# Designing a minibinder against FliS

The target is the flagellar secretion chaperone FliS from Gammaproteobacteria.

Target sequence: MYSTNSAAAQYKRINTESALEQANPHQLIQMLMNGAIERLIQAKAAMQNGDIPLKGLLLGKATMIIAGLQSSLDPKHSRDLVDNLDALYDYMQRRLLEANIKNDPVMIDEVSNLMRTVKSAWDAIAPAA

Starting binder: MSRRLSRRDRRRVRRKAREYDRVRRFFKSYGVDLDDPDDPDTELIFEIFEALVRRRGDETPEEFFRQFLLEVLIYLFLR

Structure prediction before any mutation:
Amino acid sequence: MYSTNSAAAQYKRINTESALEQANPHQLIQMLMNGAIERLIQAKAAMQNGDIPLKGLLLGKATMIIAGLQSSLDPKHSRDLVDNLDALYDYMQRRLLEANIKNDPVMIDEVSNLMRTVKSAWDAIAPAA
Amino acid sequence: MSRRLSRRDRRRVRRKAREYDRVRRFFKSYGVDLDDPDDPDTELIFEIFEALVRRRGDETPEEFFRQFLLEVLIYLFLR
Repeated sequence: MYSTNSAAAQYKRINTESALEQANPHQLIQMLMNGAIERLIQAKAAMQNGDIPLKGLLLGKATMIIAGLQSSLDPKHSRDLVDNLDALYDYMQRRLLEANIKNDPVMIDEVSNLMRTVKSAWDAIAPAA
Repeated sequence: MSRRLSRRDRRRVRRKAREYDRVRRFFKSYGVDLDDPDDPDTELIFEIFEALVRRRGDETPEEFFRQFLLEVLIYLFLR
């Protein structure tokens, strides 16, 4: 699938780019939080099915999303909130590395639940103008 | 699908080169190379960058960096 470079594949990529440009930052963050949770659910299933390459890929994707959310924190916001989220995102990344090394689905669930908690608070905030 | 940039757009692209490089370094630190010529996504990521420059090129460097980072993450990891 990686090797597909057809005009249809490039057209689909361009259309996805246009849709992203219409979303505000609050919506982009919601999409990423949902995406991380979805990858974690799939990674747990891959782990339980013994699909080591897929597990590693999905945990890697979730880790990249969490790292990106961490890097996008706005330091002009509440200092205590930013510092707490920064530490929480760092913990999630360390925990997912450990989950992958130990092949432990309970650690994946822990990070999924933490992200759901953060997302619930984020969803409750009115979108920025 | 090369497109000729206006003089204004070329200047804004140059002014946002630092923000592009910040996002590239972020991904590189996790083993993802945005400039890999063998990766079919390389051209499309740059197209995302150019489109963002056209739409939000007057935003502060930090605002532009955050928006670009979020859009690249969605493109690479959610589809």

All structures, and every verdict on whether a change helps or harms binding, are computed rather than measured.

## Y20F, E71R and F77L

The binder's Y20 has no lasting target contact, E71 grazes target L20 and L28, and F77 rests on target K61, M64 and I65. Would Y20F, E71R and F77L strengthen the starting design's grip?

Yes, predicted binding strengthens, and this variant becomes the current lead. R71 hydrogen-bonds to the target backbone at L20, E21 and A23, while L77 keeps M64 and I65. Arginine suits the exposed carbonyls at a helix end, a plausible source of the gain, though no mutation is tested alone.

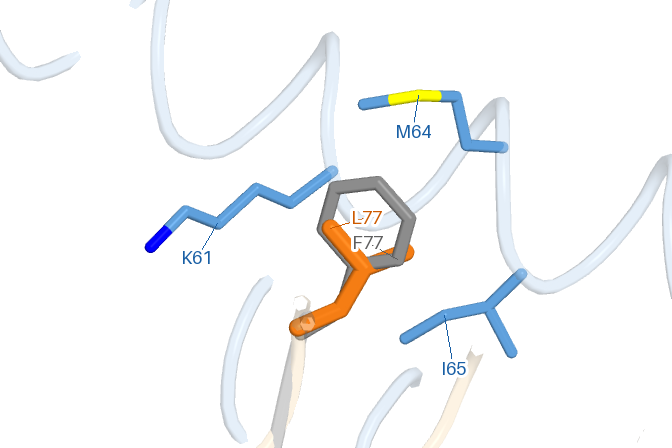
F77L beside target K61, M64 and I65, with the old side chain gray, the new one orange and target residues blue. These views use one predicted model apiece and draw its polar contacts as dashes; the description keeps to bonds found in a majority of the models.

## E47A, I74L and L78M

Binder E47 has no steady partner, I74 sits against target L20, L28, M31 and L32, and L78 covers M31, L32, G35 and R39. Do E47A, I74L and L78M give better affinity than the current lead has?

No, predicted affinity is poorer, so they are dropped. A47 meets target R13, but L74 loses L28 and M78 only brushes M31. Looser filling of this hydrophobic surface probably outweighs the new contact.

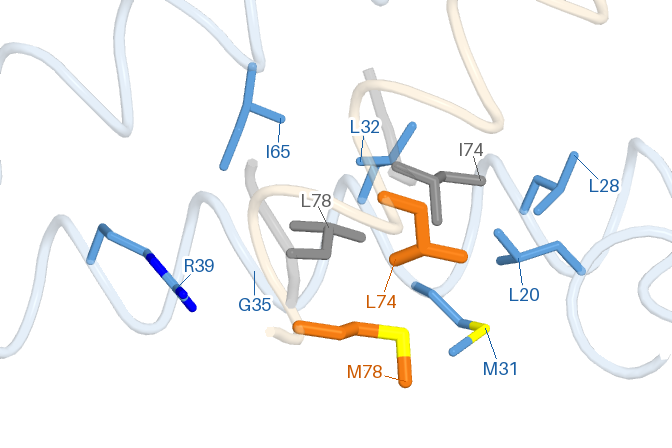
I74L and L78M among target L20, L28, M31, L32, G35 and R39.

## F26N, R55V and Y75F

Binder F26 lies over target A67 and G68, R55 hydrogen-bonds to the backbone of E21, and Y75 skims R13 and L20. Would the binder bind better or worse after F26N, R55V and Y75F?

Far worse, by prediction, and the lead stands. No reliable complex emerges, so contacts cannot explain the result. Asparagine may cover the flat patch poorly, and valine's side chain cannot hydrogen-bond.

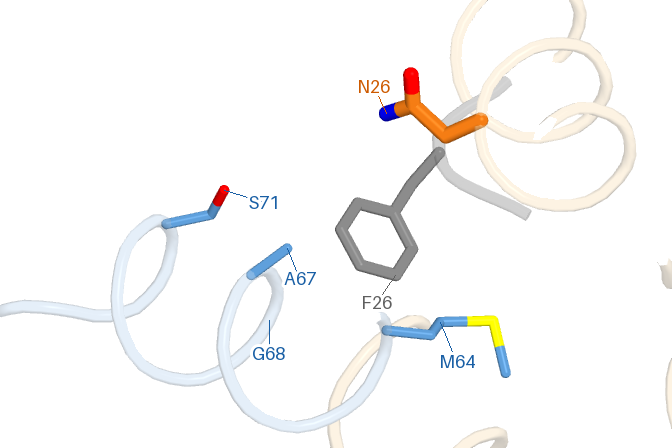
F26N with target M64, A67, G68 and S71.

## L44I, F46R and R55F

Binder L44 touches target R13, F46 has no stable contact, and R55 holds target E21. With L44I, F46R and R55F, would the complex be more or less stable?

Much less stable in the model, so none is kept. None of the new residues engages FliS steadily. Losing R13 and E21 may matter, and a charge replacing F46 could disturb the binder's own fold.

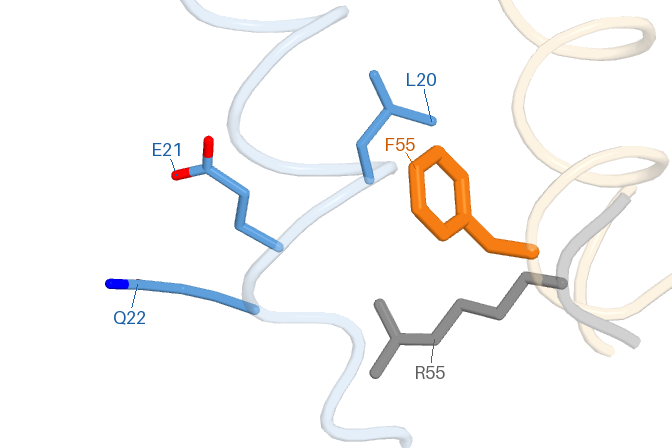
R55F near target L20, E21 and Q22.

## V32I, F65Y and Y75M

Binder V32 only just reaches target M64, as F65 does S71 and Y75 does R13 and L20. Would the V32I, F65Y and Y75M variant bind less well than the current lead?

No, it is predicted to bind better and becomes the current lead. I32 settles on target M64, Y65 hydrogen-bonds to S71, and M75 lies along T16, E17 and L20. An extra methyl, a hydroxyl and a flexible chain each seem to firm up a marginal contact, though their shares are unknown.

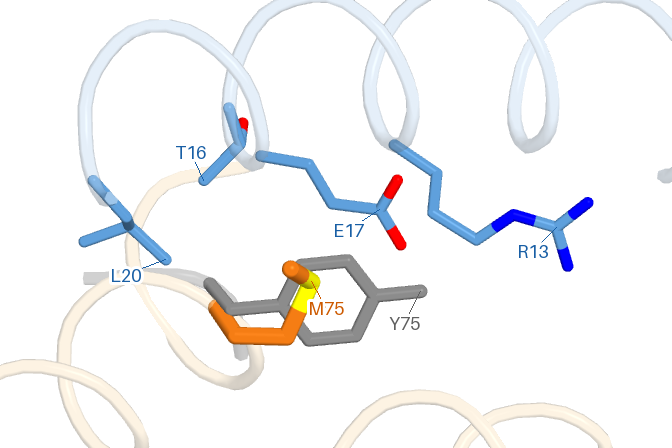
Y75M beside target R13, T16, E17 and L20.

## F26L, L69R and R71W

Binder F26 covers target A67 and G68, L69 also meets G68, and R71 bonds to the backbone of target L20 and A23. Would F26L, L69R and R71W tighten the grip?

No, the predicted grip weakens greatly, and they are discarded. The binder cannot be placed with confidence. Tryptophan presumably cannot reproduce arginine's hydrogen bonds, while R69 would bring charge to a close-packed spot.

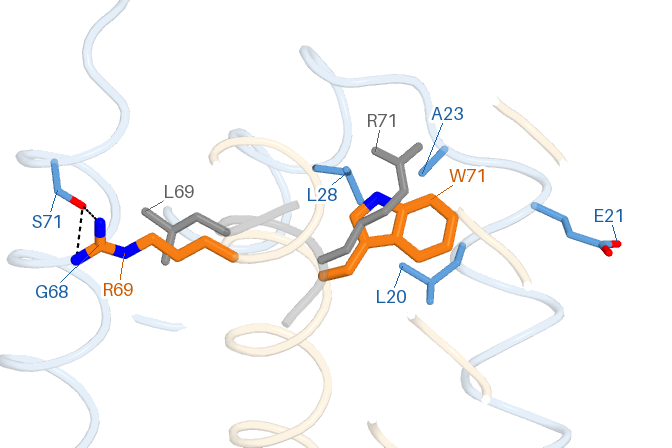
R71W and L69R with target L20, E21, A23 and G68.

## Q67R, L69V and I74L

Binder Q67 grazes target P25 and L28, L69 rests on G68, and I74 fills the patch around L28 and M31. Do Q67R, L69V and I74L improve on the current lead's affinity?

No, computed affinity is far poorer, and the lead is unchanged. There is no trustworthy structure to show why. The swaps at 69 and 74 remain hydrophobic, so shape may matter, although the added charge could also be responsible.

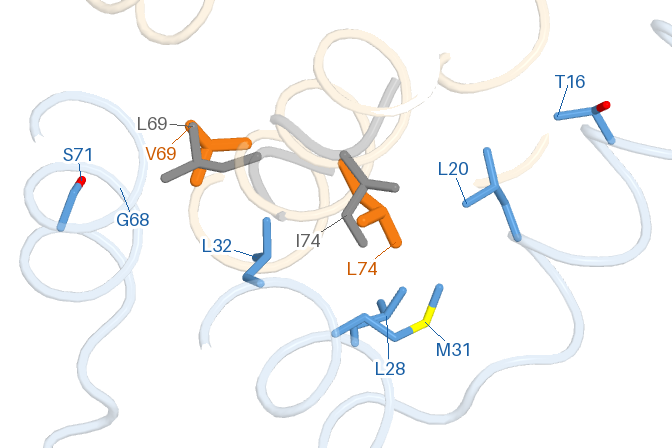
I74L and L69V with target L20, L28, M31, L32 and G68.

## F26Y, Y30W and L73V

Binder F26 contacts target A67 and G68, Y30 contacts M64 and A67, and L73 spans L32 and G68. Would binding be better or worse after F26Y, Y30W and L73V?

Much worse, the prediction says, so they are set aside. Y26 hydrogen-bonds to the backbone of target M64, W30 meets T63 and M64, and V73 touches L32 and I65. Binder positions 26, 69 and 73 all leave target G68, which suggests that covering this glycine matters.

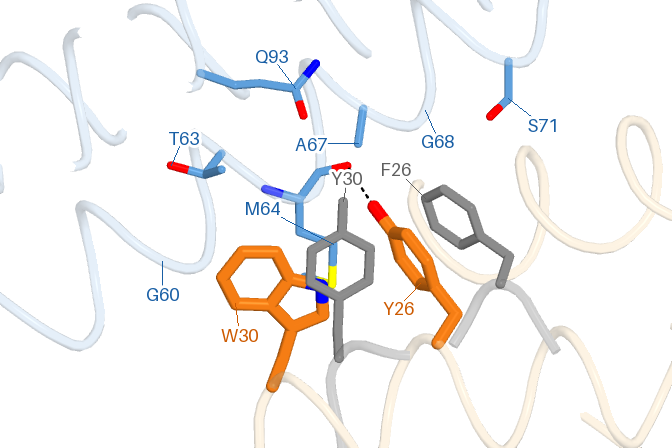
F26Y and Y30W over target T63, M64, A67 and G68.

## Y30N, L44E and L70Y

Binder Y30 leans on target M64 and A67, L44 on R13 and E17, and L70 on L28, I29, L32 and S72. Would Y30N, L44E and L70Y make the complex more or less stable?

Less stable, as modelled, and the lead stays. Y70 keeps leucine's partners and adds a hydrogen bond to target S72, but N30 loses A67 and E44 disengages. The lost nonpolar packing likely costs more than the bond returns.

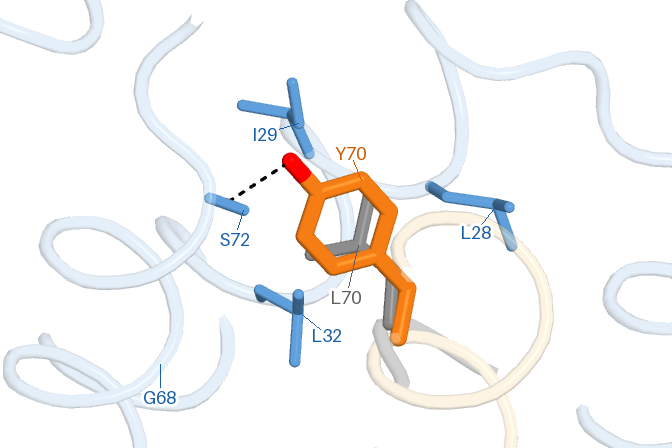
L70Y among target L28, I29, L32 and S72.

## R55A, L69A and L78I

Binder R55 holds target E21, L69 covers G68, and L78 lies on L32, G35 and R39. Would the R55A, L69A and L78I variant bind less well than the current lead?

Yes, far less well by prediction, so it is dropped. A55 loses the target and A69 merely skims its S72, while I78 fits against L32, G35 and I65. The alanines are probably too short to replace the old contacts.

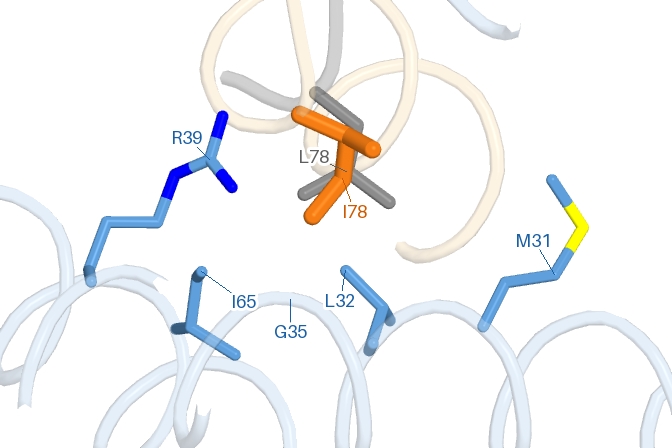
L78I beside target L32, G35, R39 and I65.

## R55K, L70F and L73Q

Binder R55 bonds to target E21, L70 nestles among L28, I29, L32 and S72, and L73 bridges L32 and G68. Would R55K, L70F and L73Q strengthen the binder's hold?

No, the computed hold is much weaker, and none carries forward. K55 still bonds to the target backbone and F70 keeps leucine's partners, but Q73 hardly reaches target G68 and S71. The binder shifts, taking its F26 off target A67 and G68. Polar glutamine in a hydrophobic seat is the likeliest cause.

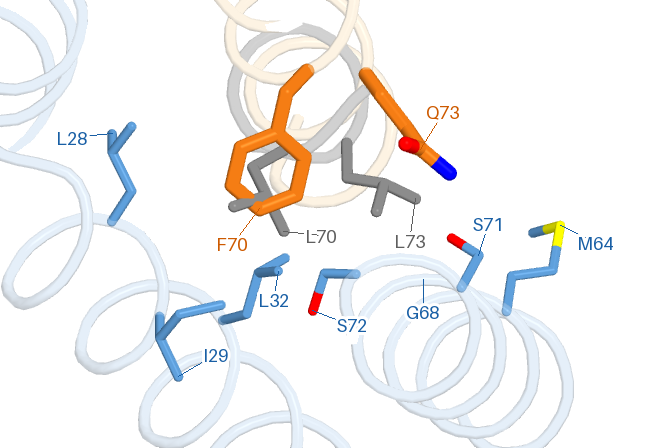
L70F and L73Q with target L28, I29, L32, G68 and S71.

## R66H, I74V and L78F

Binder R66 forms a salt bridge with target D74, while I74 and L78 flank target L32. Do R66H, I74V and L78F give better affinity than the current lead has?

No, expected affinity is far poorer, so the lead remains. H66 trades the salt bridge for a hydrogen bond to the backbone of target S71, V74 loses L28, and F78 moves to T16 and M31. Lost charge pairing and displaced packing may both contribute.

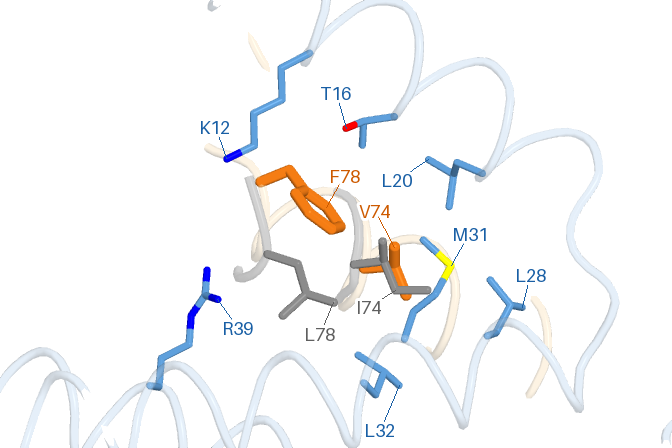
I74V and L78F among target T16, L20, L28, M31 and L32.

## R66N, L69N and L73H

Binder R66 pairs with target D74, and binder L69 and L73 close over target G68. Would the binder do better or worse with R66N, L69N and L73H?

Predicted binding is far worse, and the variant is rejected. No dependable arrangement is found. Burying polar groups where leucines sat is probably costly, and neutral asparagine cannot form a salt bridge.

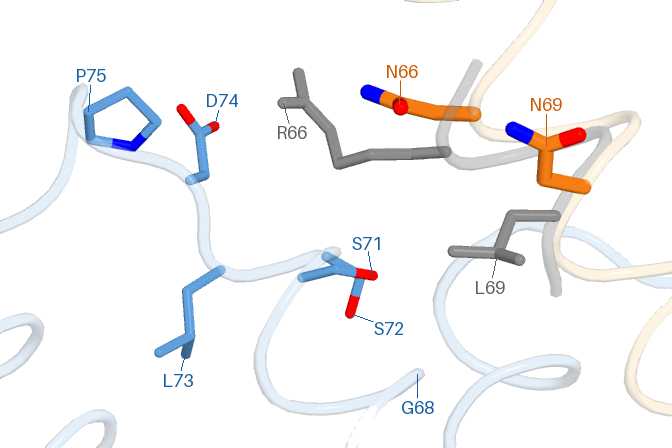
R66N and L69N near target G68, S71, S72 and D74.

## Y65P, L69A and R79N

Binder Y65 hydrogen-bonds to target S71, L69 touches G68, and R79 brushes R39. If Y65P, L69A and R79N went in, would the complex be more or less stable?

Far less stable, by computation, leaving the lead in place. The model is too uncertain to give contacts. Proline may distort the binder's third helix, while alanine would offer target G68 little cover.

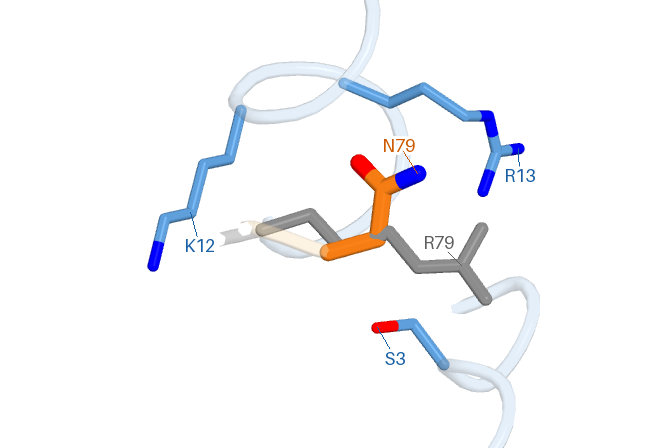
R79N with target S3, K12 and R13.

## R55Q, R66L and L78E

Binder R55 and R66 engage target E21 and D74 respectively, and L78 sits on L32, G35 and R39. Would the R55Q, R66L and L78E variant bind less well than the current lead?

Yes, it is expected to bind much less well and is not kept. Q55 lets go, L66 retains only target S72, and E78 leaves leucine's site for a salt bridge with target K12. That pairing apparently cannot repay the losses.

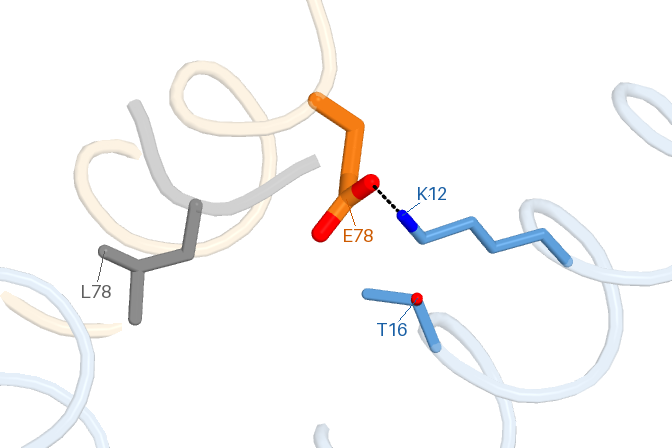
L78E near target K12 and T16, with the old binder laid onto the new pose.

## E47H, L70F and L78W

Binder E47 sits near the like-charged target E17, L70 contacts L28, I29, L32 and S72, and L78 contacts L32, G35 and R39. Would E47H, L70F and L78W strengthen the grip?

No, predicted binding stays roughly where it was, and the lead is retained. H47 has no steady partner, while F70 and W78 keep the leucines' packing and extend it, W78 to target M31 and I65. Both sites seem to have room for these rings. Gains may be offset as binder R55 loses its hydrogen bond and L73 leaves target G68.

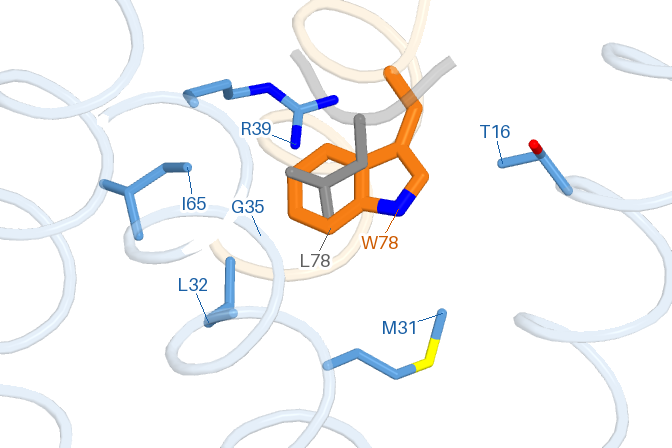
L78W among target M31, L32, G35, R39 and I65.

## I32F, L44Q and L69A

Binder I32 touches target M64, L44 lies along R13 and E17, and L69 covers G68. Do I32F, L44Q and L69A raise affinity above the current lead's?

No, modelled affinity is far poorer, so they are dropped. F32 keeps target M64, but Q44 only grazes its old partners and A69 leaves G68. The two leucines are the more likely losses.

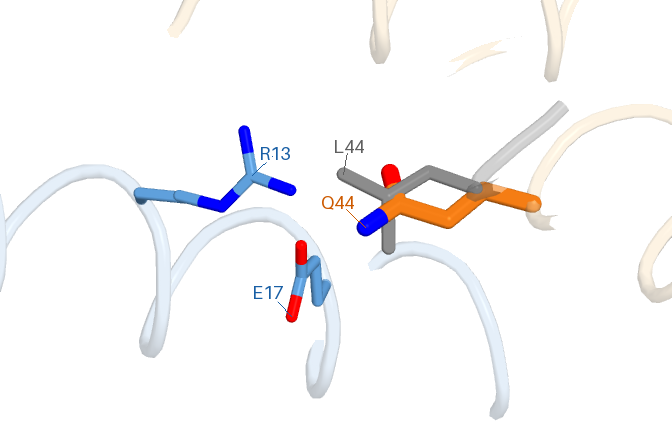
L44Q beside target R13 and E17.

## What does FliS want from a binder?

The best design overall carries Y20F, V32I, F65Y, E71R, Y75M and F77L, and is predicted to bind better than the start.

Final sequence: MSRRLSRRDRRRVRRKAREFDRVRRFFKSYGIDLDDPDDPDTELIFEIFEALVRRRGDETPEEFYRQFLLRVLIMLLLR

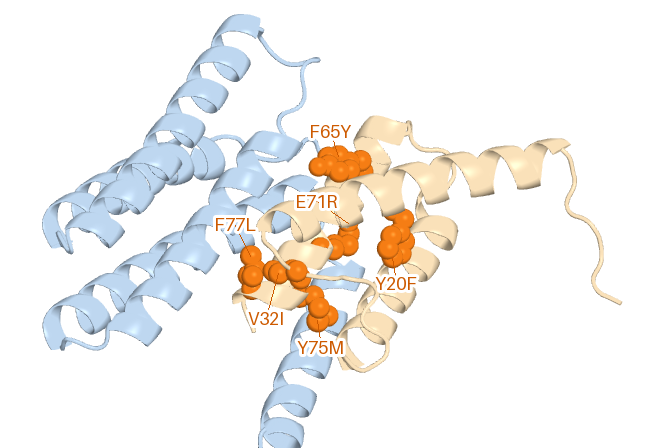
The final complex, with the target pale blue, the binder pale orange and side chains that differ from the start as orange spheres.

Because mutations come in groups, each position's preference is an inference. The predictions favor a hydrophobic face on the binder's third helix, where L70, L73, I74, L77 and L78 cover the target around L28, M31, L32 and I65. Beside it, binder F26, Y30, I32 and L69 cover target M64, A67 and G68. Glycine has no side chain, so the binder probably must supply the bulk there.

Around this core, the predictions favor polar side chains that reach a partner: binder R71 and R55 to the target backbone from L20 to A23, Y65 to target S71, and R66 to target D74. Nonpolar binder L44 and M75 lie along the target helix bearing E17.

They disfavor polar residues in place of the interface leucines, and giving up the arginines at binder 55, 66 and 71. Every variant that replaces binder F26, L69 or L73 fares far worse, and even conservative changes to I74 appear only in losing variants. F70 and W78 are tolerated together alongside H47, but that added bulk brings no predicted gain.